Designing a 70-residue minibinder against a DUF6683 family protein

The target is a DUF6683 family protein from Brevundimonas diminuta, and its binding site poses a mixed chemical problem. Most of the surface is helical and greasy, lined with leucine, valine, phenylalanine and methionine, with a few aromatic residues such as tyrosine and tryptophan. Around and between these sit charged residues of both signs. A binder has to bury oily side chains snugly while keeping its own charges near suitable partners. The starting design is a small helical protein, and each round tests one or more mutations on the best design so far, called the reference. Everything here, structures and outcomes alike, is computed; nothing has been measured in a laboratory.

Target sequence: MDARSVSVADFIERTAGREAAERTRSAFQSGDPIASWAGIVREDGLRTGDLADAMAAYWILNWIMANQGDNNRTQALAVRDQVRGVIGGSPAVARLGDAGRQEMAEVLMLNFLVQQATYVDAMQRGDQAMMRRLGDAAVARFRNEMGVDLRRLQLTDAGLVSAS

Starting binder sequence: MISKEKAAKWVDNFLEDVKKMAEDPEKAVEDMVDEYVDDDEDGDEERKKLRKMFIPLVYLMYLKLKRMLK

Folding the sequences together gives this model.
């Protein structure tokens, strides 16, 4: 257990109580969530030290949930390249600095883990209602945050592009 | 289509949404659970399972967000 996970557990105890803090200690003793993310995306060639990689994984997961789809390595790296263009033009990202960009990347990785774990669990149980709710949530999320309909996009060797 | 303008808007909106999560991480956990689980009779066990999964991740996100926003 590293010092970071002890600090988080102490924080949770002050704000949410001992039972929540014990669950947090147990979760960190069982594994590092950033390492878990890295394992999930290793075949796609995405890396933990890169904001574009974290954003690409997050965009792809939401597209997968919206369309009950899948991706390959070429497609994942194409979306990463697509995202690098966005990062380069974003004043908000520029203001974060290197440390802030890494923290943003790790927040995206944790958001990915929440959504991915829920989706995989629903799929393994055959819970079609939950899979539809996760997909509808992804569509609503990207409609609100980006103004795009994930169900009108295709995941291609050139990245996420309009289906029509 | 994903234009540069729409993708930049996504970044701004994502950062605003995470700021709201940092204001109340307990509410963020419950909102995520509520988004994914029916309020049907069988939902209580699924809610409990999701809370156990989400709480440590959401609080870790909260600590990272406080660092990022400073």
């Amino acid at each position: 257990m590293d010092a970071r996970s002890v600090s988080v557990a102490d924080f949770i105890e002050r704000t949410a109580g001992r039972e929540a803090a014990e669950r947090t200690r147990s979760a960190f003793q069982s594994g590092d969530p950033i390492a878990s993310w890295a394992g999930i995306v290793r075949e796609d060639g995405l890396r933990t030290g890169d904001l574009a990689d974290a954003m690409a994984a997050y965009w792809i997961l939401n597209w997968i949930m919206a369309n009950q789809g899948d991706n390959n390595r070429t497609q994942a790296l194409a979306v990463r390249d697509q995202v690098r263009g966005v990062i380069g033009g974003s004043p908000a990202v520029a203001r974060l600095g290197d440390a802030g960009r890494q923290e943003m990347a790790e927040v995206l990785m944790l958001n990915f883990l929440v959504q991915q774990a829920t989706y995989v669990d629903a799929m393994q149980r055959g819970d079609q209602a939950m899979m539809r709710r996760l997909g509808d949530a992804a569509v609503a999320r990207f409609r609100n945050e980006m103004g795009v309909d994930l169900r009108r996009l295709q995941l291609t060797d050139a990245g996420l592009v309009s289906a029509s | 289509m994903i234009s540069k303008e729409k993708a930049a808007k996504w970044v701004d909106n994502f950062l605003e949404d995470v700021k709201k999560m940092a204001e109340d991480p307990e509410k963020a956990v419950e909102d995520m659970v509520d988004e994914y689980v029916d309020d049907d009779e069988d939902g209580d066990e699924e809610r409990k399972k999701l809370r156990k999964m989400f709480i440590p991740l959401v609080y870790l996100m909260y600590l990272k967000l406080k660092r990022m926003l400073k």

Problem: The first round makes three mutations: phenylalanine in place of Ala7, leucine in place of Ile55 and tryptophan in place of Tyr62. On the binder's first helix, Ala7 rests against the target's Trp59 and Val86. On its third helix, Ile55 just grazes Arg23 and Tyr62 lies on Phe11. Is the triple variant a stronger or weaker binder than the reference?

Solution: Much weaker, by prediction, so the reference stays. The model finds no reliable placement for the variant, which leaves no new contacts to read. A bulky ring at the small Ala7 site may crowd its neighbours, but the three mutations cannot be separated.

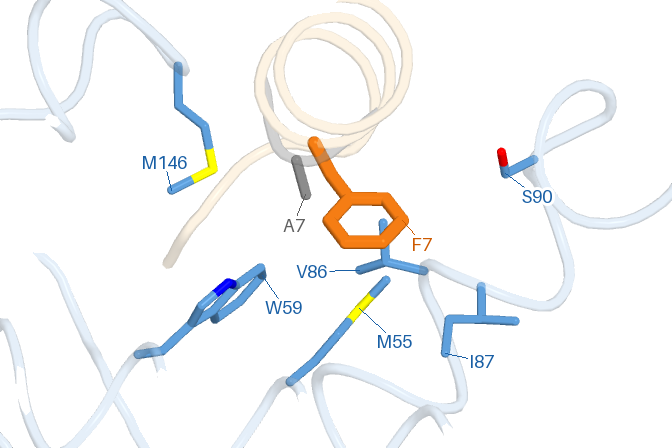
Close-up of phenylalanine in place of Ala7, with the old side chain in gray, the new one in orange and target residues including Trp59, Val86 and Met146 in blue. Here and below, any dashes link polar atoms that lie close in one sampled model; the description keeps to bonds found in a majority of the models.

Problem: The next mutation is tyrosine in place of Leu57, on the binder's third helix. The leucine packs against the target's Pro33 and Val114. Characterise the binding outcome.

Solution: Improved binding is predicted, and this variant becomes the reference. Tyr57 now lies against Leu110, Leu113 and Val114. Some contacts on the first helix are lost, including the hydrogen bond from Trp10 to the target's Glu145. The likely gain is that a larger, aromatic side chain covers more of this oily patch.

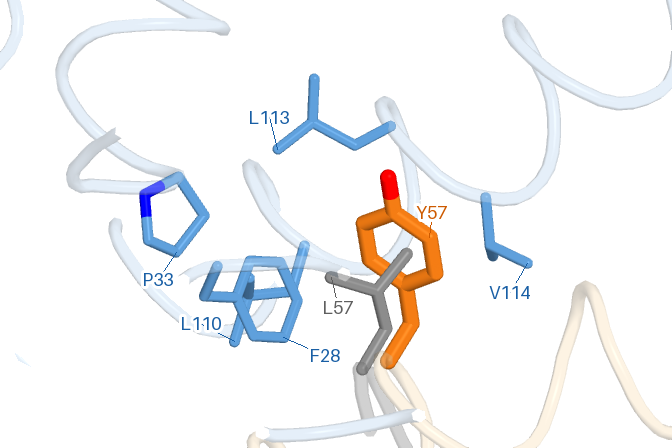
Close-up of tyrosine in place of Leu57, with target residues Phe28, Pro33, Leu110, Leu113 and Val114.

Problem: Position 7 returns, this time with asparagine in place of Ala7. In the current reference, the alanine touches the target's Val86. Would this help or hurt the interaction with the target?

Solution: Hurt, according to the model, and the reference is kept. Asn7 touches both Trp59 and Val86, and Trp10 regains its hydrogen bond to Glu145, yet Ile2 and Lys4 lose packing and Lys6 loses a hydrogen bond to the backbone of Gly147. A polar amide is probably a poor match for these mostly nonpolar neighbours.

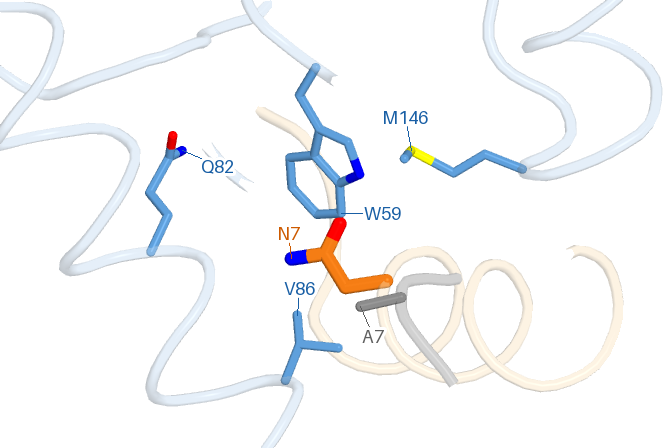
Close-up of asparagine in place of Ala7, with target residues Trp59, Gln82, Val86 and Met146.

Problem: Three mutations come together: tyrosine in place of Phe14, isoleucine in place of Met53 and leucine in place of Tyr57. Phe14, on the first helix, packs on the target's Met104, Val107 and Leu108. On the third helix, Met53 meets Thr118 and Asp121, while Tyr57 covers Leu110, Leu113 and Val114. Is this variant stronger or weaker than the reference?

Solution: Much weaker, the prediction says, so nothing is carried forward. Tyr14 gains a hydrogen bond to Asn111 and touches Tyr58, but gives up Met104 and Val107. Ile53 only grazes Ala117 and Thr118, and Leu57 no longer reaches Leu110. Lost oily contact is a plausible cause, though the share owed to each mutation is unknown.

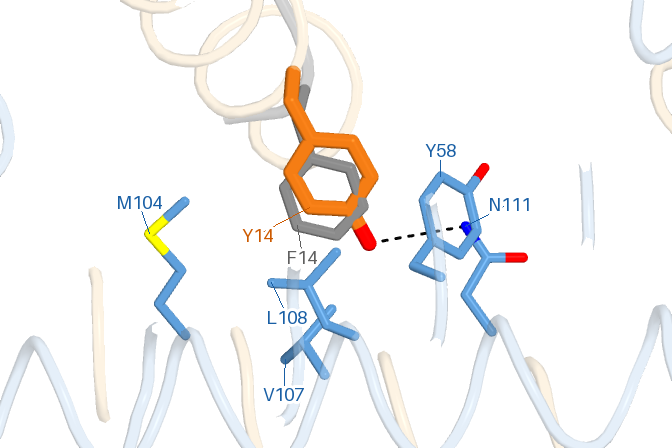
Close-up of tyrosine in place of Phe14, with target residues Tyr58, Met104, Val107, Leu108 and Asn111.

Problem: This round pairs glycine in place of Met1 with tyrosine in place of Phe54. Met1, in the loop at the start of the binder, makes a hydrogen bond to the target's Ser162 through its backbone. Phe54, on the third helix, packs on Val114. Characterise the binding outcome.

Solution: Improved binding is expected, and both mutations enter the new reference. Gly1 keeps the backbone hydrogen bond, which needs no side chain. Tyr54 still packs on Val114 and adds a hydrogen bond to Thr118. That extra polar contact may help, but the pair was not tested separately.

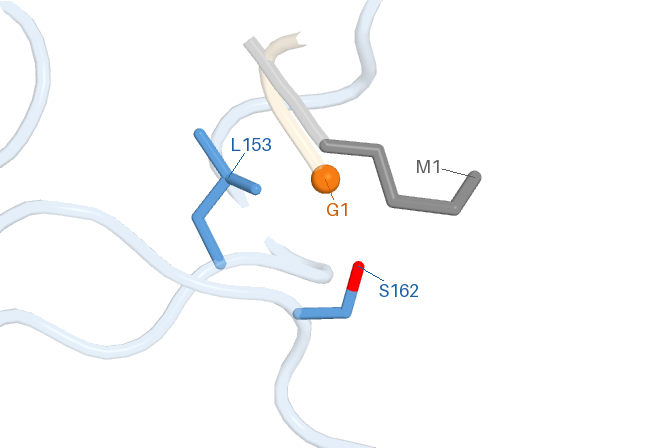
Close-up of glycine in place of Met1, with target residues Leu153 and Ser162.

Problem: Isoleucine in place of Leu15 changes only the shape of an oily side chain on the first helix. The leucine packs on the target's Met104. Would this help or hurt the interaction?

Solution: Hurt, in the model's estimate, and the reference stands. Ile15 actually touches more, namely Ala92, Val93, Leu96 and Met104. But the whole binder shifts, and backbone hydrogen bonds from Trp10 to Glu145 and from Tyr36 to Arg133 disappear. The local gain probably does not repay what the shift costs.

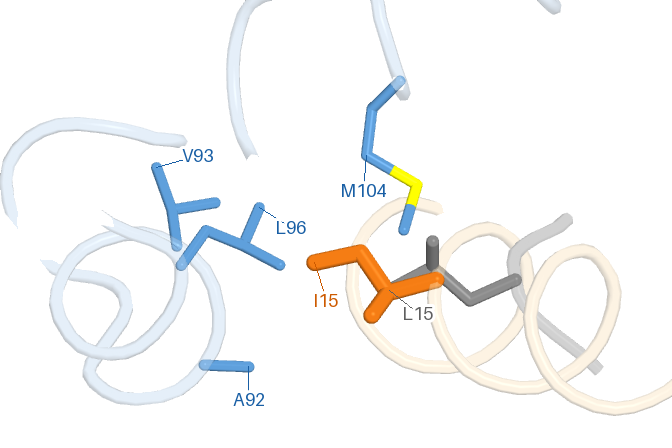
Close-up of isoleucine in place of Leu15, with target residues Ala92, Val93, Leu96 and Met104.

Problem: Near the end of the third helix, lysine takes the place of Arg67. The arginine packs on the target's Glu103 and forms a salt bridge with it. Does this make a stronger or weaker binder than the reference?

Solution: Neither; the two are predicted to be about on par, and the reference is unchanged. Lys67 still packs on Glu103, though the salt bridge is no longer seen. Keeping a positive charge beside this acidic residue may be enough.

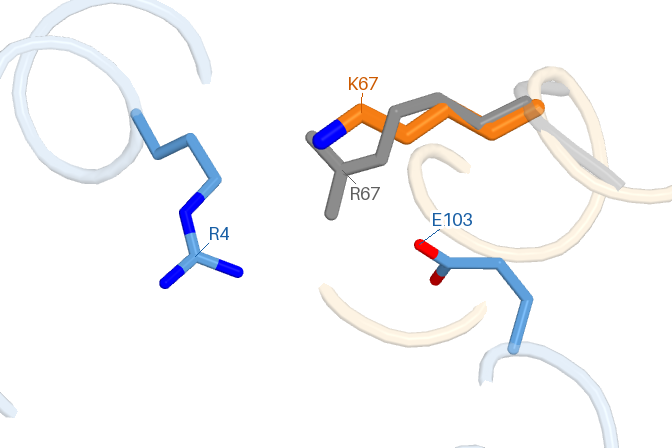
Close-up of lysine in place of Arg67, with target residues Arg4 and Glu103.

Problem: Serine in place of Lys64 removes a long, charged side chain from the third helix. The lysine packs on the target's Glu103, Glu106 and Leu110, with salt bridges to both glutamates. Characterise the binding outcome.

Solution: Binding is predicted to be essentially unchanged, so the reference remains. Ser64 keeps only a hydrogen bond to Glu103. The contacts alone would suggest a loss, and they do not explain the tie.

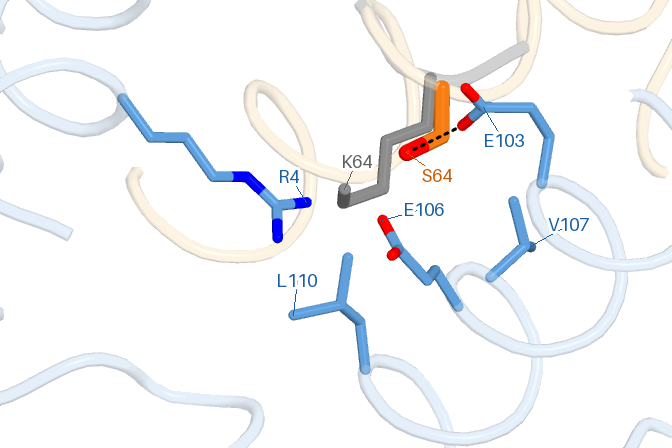
Close-up of serine in place of Lys64, with target residues Arg4, Glu103, Glu106, Val107 and Leu110.

Problem: Position 15 is tested again, now with glycine in place of Leu15. The leucine packs on the target's Met104 from the first helix. Would this help or hurt?

Solution: Hurt, and by a large margin in the prediction; the reference stays. The model cannot place this variant with any confidence, so there are no new contacts to compare. Glycine has no side chain to bury and tends to loosen helices, and either effect could contribute.

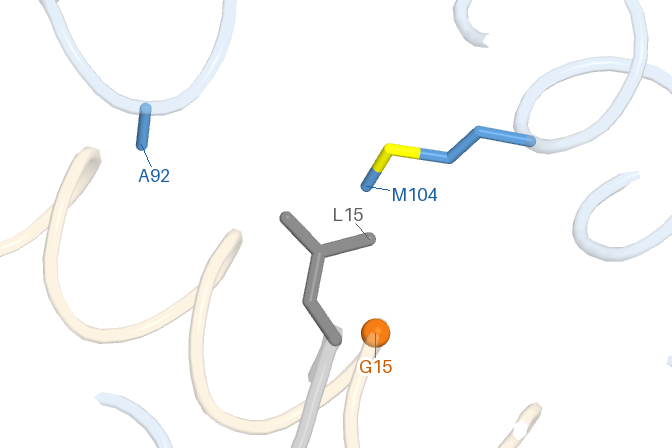
Close-up of glycine in place of Leu15, with target residues Ala92 and Met104.

Problem: Isoleucine in place of Phe14 swaps an aromatic ring on the first helix for a smaller branched chain. In the current reference, Phe14 packs on the target's Met104 and Leu108. Is the variant a stronger or weaker binder?

Solution: Weaker, as modelled, and the reference is retained. Ile14 touches the same two residues, but the binder shifts, and Ala7 loses Trp59, Trp10 loses Phe142 and Met32 loses Val114. The smaller side chain probably fills this pocket less well than the ring.

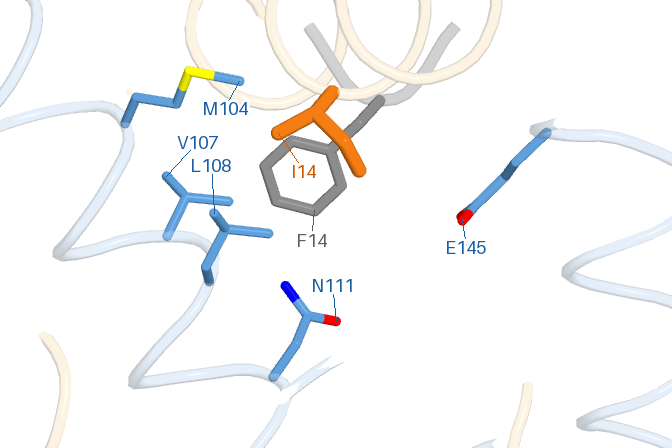
Close-up of isoleucine in place of Phe14, with target residues Met104, Val107, Leu108, Asn111 and Glu145.

Problem: Tryptophan in place of Tyr57 puts a still larger aromatic group on the third helix. The tyrosine packs on the target's Phe28, Leu110, Leu113 and Val114. Characterise the binding outcome.

Solution: Strongly impaired binding is predicted, so Tyr57 stays in the reference. Trp57 touches Pro33, Leu110 and Val114 but misses Phe28 and Leu113. The added bulk seems to fit this patch poorly.

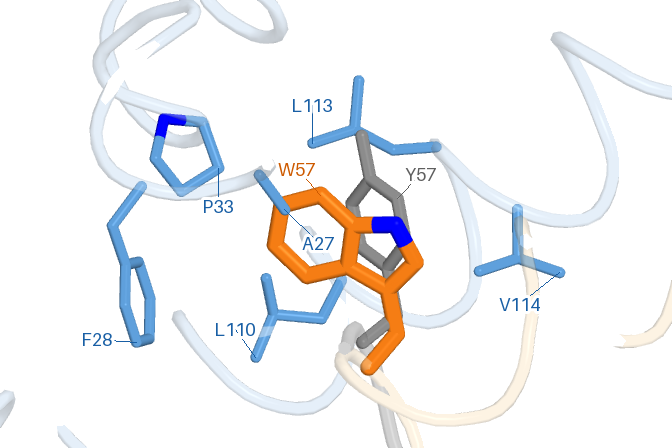
Close-up of tryptophan in place of Tyr57, with target residues Ala27, Phe28, Pro33, Leu110, Leu113 and Val114.

Problem: Methionine in place of Val18 lengthens an oily side chain on the first helix. The valine only skims the target's Val107. Would this help or hurt the interaction?

Solution: Help, the model predicts, and the variant becomes the reference. Met18 now packs properly on Val107. A longer, flexible nonpolar chain likely reaches a surface that the short valine cannot.

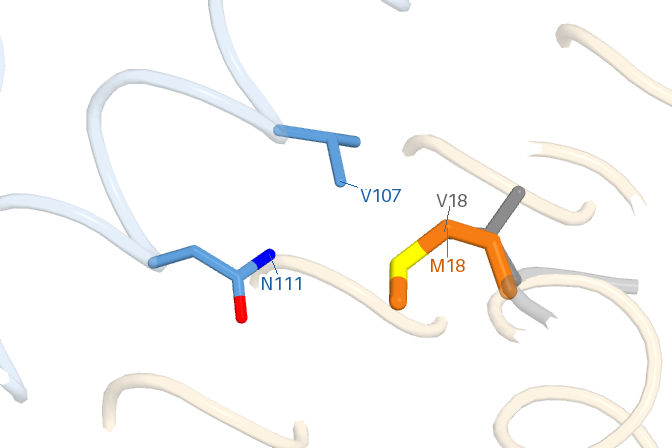
Close-up of methionine in place of Val18, with target residues Val107 and Asn111.

Problem: Three mutations are combined: lysine in place of Ala8, isoleucine in place of Leu15 and glutamate in place of Leu60. On the first helix, Ala8 skims the target's Val86 and Leu15 packs on Met104. On the third, Leu60 packs on Val8, Phe28 and Leu110. Is the result stronger or weaker than the reference?

Solution: Much weaker by prediction, and the reference is kept. Glu60 forms a salt bridge with Arg4 but loses Val8 and Leu110. Ile15 again spreads over Ala92, Val93, Leu96 and Met104, while Lys8 barely meets Val86 and Pro91. A charge in an oily patch is a likely burden, though the blame cannot be divided.

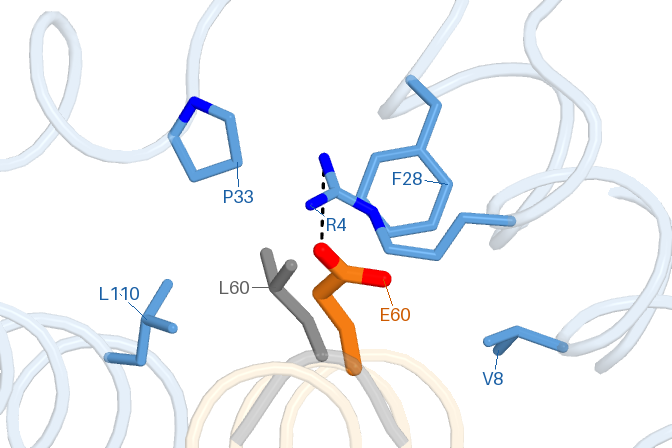
Close-up of glutamate in place of Leu60, with target residues Arg4, Val8, Phe28, Pro33 and Leu110.

Problem: Phenylalanine in place of Trp10 trims a large residue on the first helix. The tryptophan packs on the target's Met55, Tyr58, Trp59, Leu108, Phe142, Glu145 and Met146, and its side chain hydrogen-bonds to Glu145. Characterise the binding outcome.

Solution: Unchanged binding, as far as the model can tell, so the reference stays. Phe10 packs on all the same residues and keeps the backbone hydrogen bond with Glu145, losing only the side-chain one. An aromatic ring of either size appears to suit this pocket.

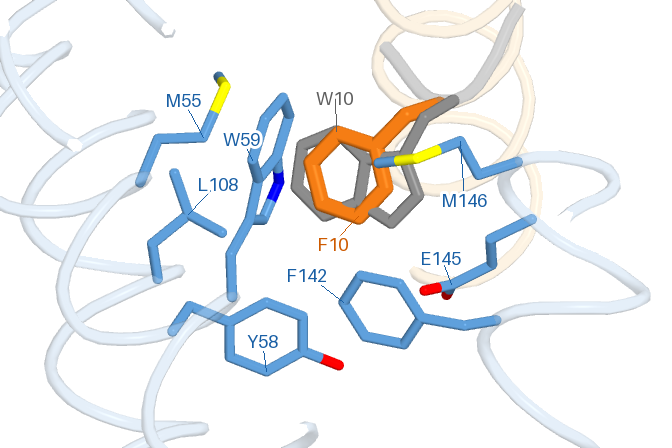
Close-up of phenylalanine in place of Trp10, with target residues Met55, Tyr58, Trp59, Leu108, Phe142, Glu145 and Met146.

Problem: Glutamate in place of Lys6 reverses a charge on the first helix. The lysine lightly touches the target's Met146, Gly147 and Val148. Would this help or hurt?

Solution: Neither, really; the prediction is a near tie, and the reference is unchanged. Glu6 packs on Val148, while Gly1 loses its backbone hydrogen bond to Ser162 and Asn13 gains one to the backbone of Asn144. With no target charge in contact here, the sign may matter little.

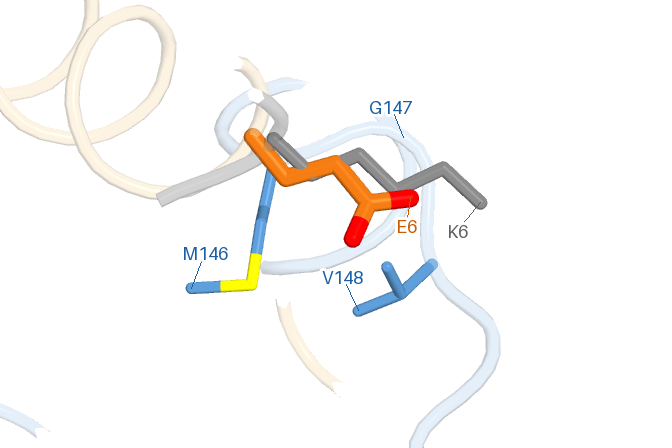
Close-up of glutamate in place of Lys6, with target residues Met146, Gly147 and Val148.

Problem: Another charge reversal puts glutamate in place of Lys49, on the third helix. The lysine forms a salt bridge with the target's Asp121 but also sits near the like-charged Arg125. Is this variant stronger or weaker than the reference?

Solution: Neither; it is predicted to be about level, and the reference remains. Glu49 makes no lasting contact, and the neighbouring Glu46 loses its salt bridge with Arg125. One possibility is that the original attraction and repulsion nearly cancel.

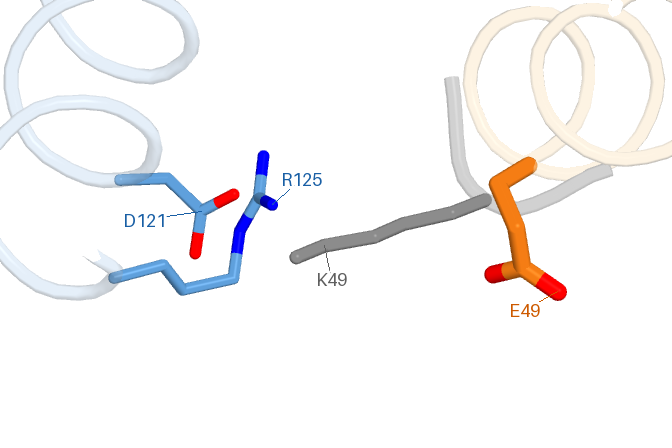
Close-up of glutamate in place of Lys49, with target residues Asp121 and Arg125.

Problem: This round combines tyrosine in place of Asn13, phenylalanine in place of Lys64 and valine in place of Leu65. Asn13, on the first helix, packs on the target's Glu145 and hydrogen-bonds to its backbone. On the third helix, Lys64 packs on Glu103, Glu106, Val107 and Leu110, with salt bridges to both glutamates, and Leu65 packs on Val107. Characterise the binding outcome.

Solution: Roughly unchanged binding is predicted, and the reference stays. Tyr13 still packs on Glu145 without the hydrogen bond, Phe64 keeps Glu106, Val107 and Leu110, and Val65 keeps Val107. Retained oily contact may offset the lost polar bonds, but the mixture hides any individual effects.

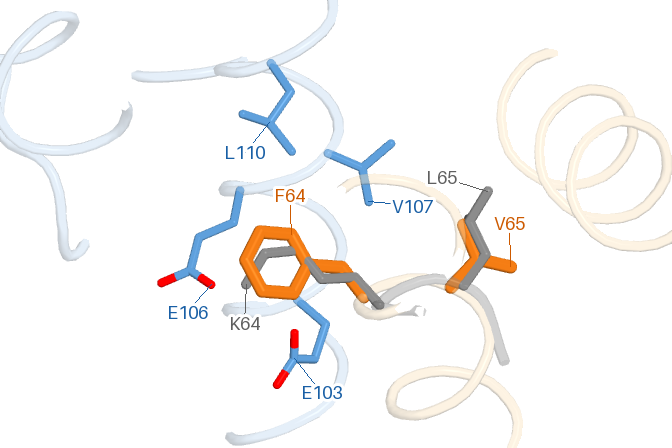
Close-up of phenylalanine in place of Lys64 and valine in place of Leu65, with target residues Glu103, Glu106, Val107 and Leu110.

Problem: Phenylalanine in place of Trp10 comes back, joined by lysine in place of Asp44 and threonine in place of Leu65. Trp10 has the broad contacts described earlier, Asp44 on the third helix has no steady contact with the target, and Leu65 packs on Val107. Would the trio help or hurt the interaction?

Solution: Help, by prediction, and all three mutations enter the reference. Phe10 keeps most of its packing, Lys44 still touches nothing steadily, and Thr65 only skims Val107. Phe14 gains Tyr58 and Met18 gains Met104. Since the Trp10 mutation alone is about neutral, the benefit probably involves the other two, but the contacts do not show how.

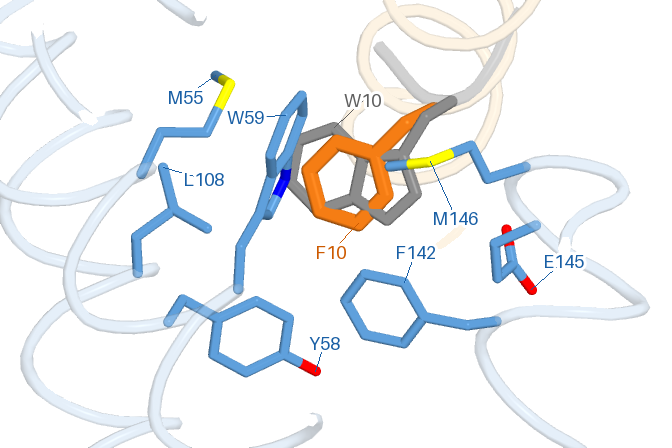
Close-up of phenylalanine in place of Trp10, with target residues Met55, Tyr58, Trp59, Leu108, Phe142, Glu145 and Met146.

That last variant is the overall best, predicted to bind far better than the starting design. It carries Gly1, Phe10, Met18, Lys44, Tyr54, Tyr57 and Thr65.

Final binder sequence: GISKEKAAKFVDNFLEDMKKMAEDPEKAVEDMVDEYVDDDEDGKEERKKLRKMYIPYVYLMYLKTKRMLK

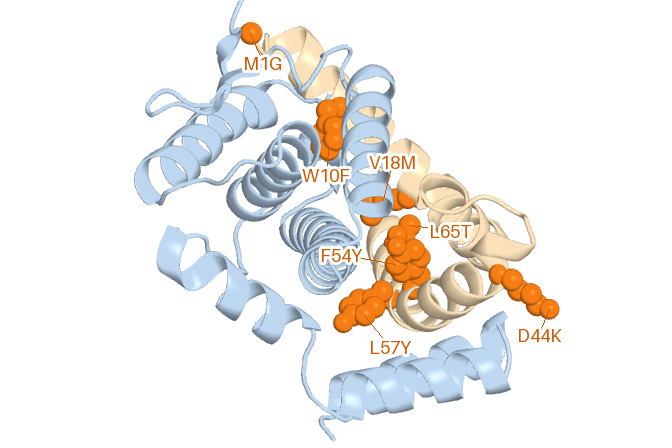
The whole final complex, with the target in pale blue, the binder in pale orange and the side chains that differ from the start as orange spheres.

What does this target want from a binder? The predictions favor a well-fitted oily core. Position 57 prefers tyrosine: leucine is weaker there and tryptophan much weaker. Position 14 favors phenylalanine over isoleucine, and position 15 favors leucine over isoleucine or glycine. Position 18 gains from methionine's reach, while position 10 accepts either tryptophan or phenylalanine. Position 7 seems best left as a small alanine; asparagine weakens it, and phenylalanine fails in a mixed variant. Leucine at position 60 also looks worth keeping, though glutamate was tried only in company.

The charged rim is more forgiving. Single changes at positions 6, 49, 64 and 67 leave predicted binding about the same, even where salt bridges vanish. Tyrosine at 54, lysine at 44 and threonine at 65 arrive in winning combinations, so their own worth remains open. What the predictions advise against is putting polar groups into the oily patches, overfilling or underfilling a pocket that already fits, and judging a mutation by its local contacts alone, since a shift of the whole binder can undo them.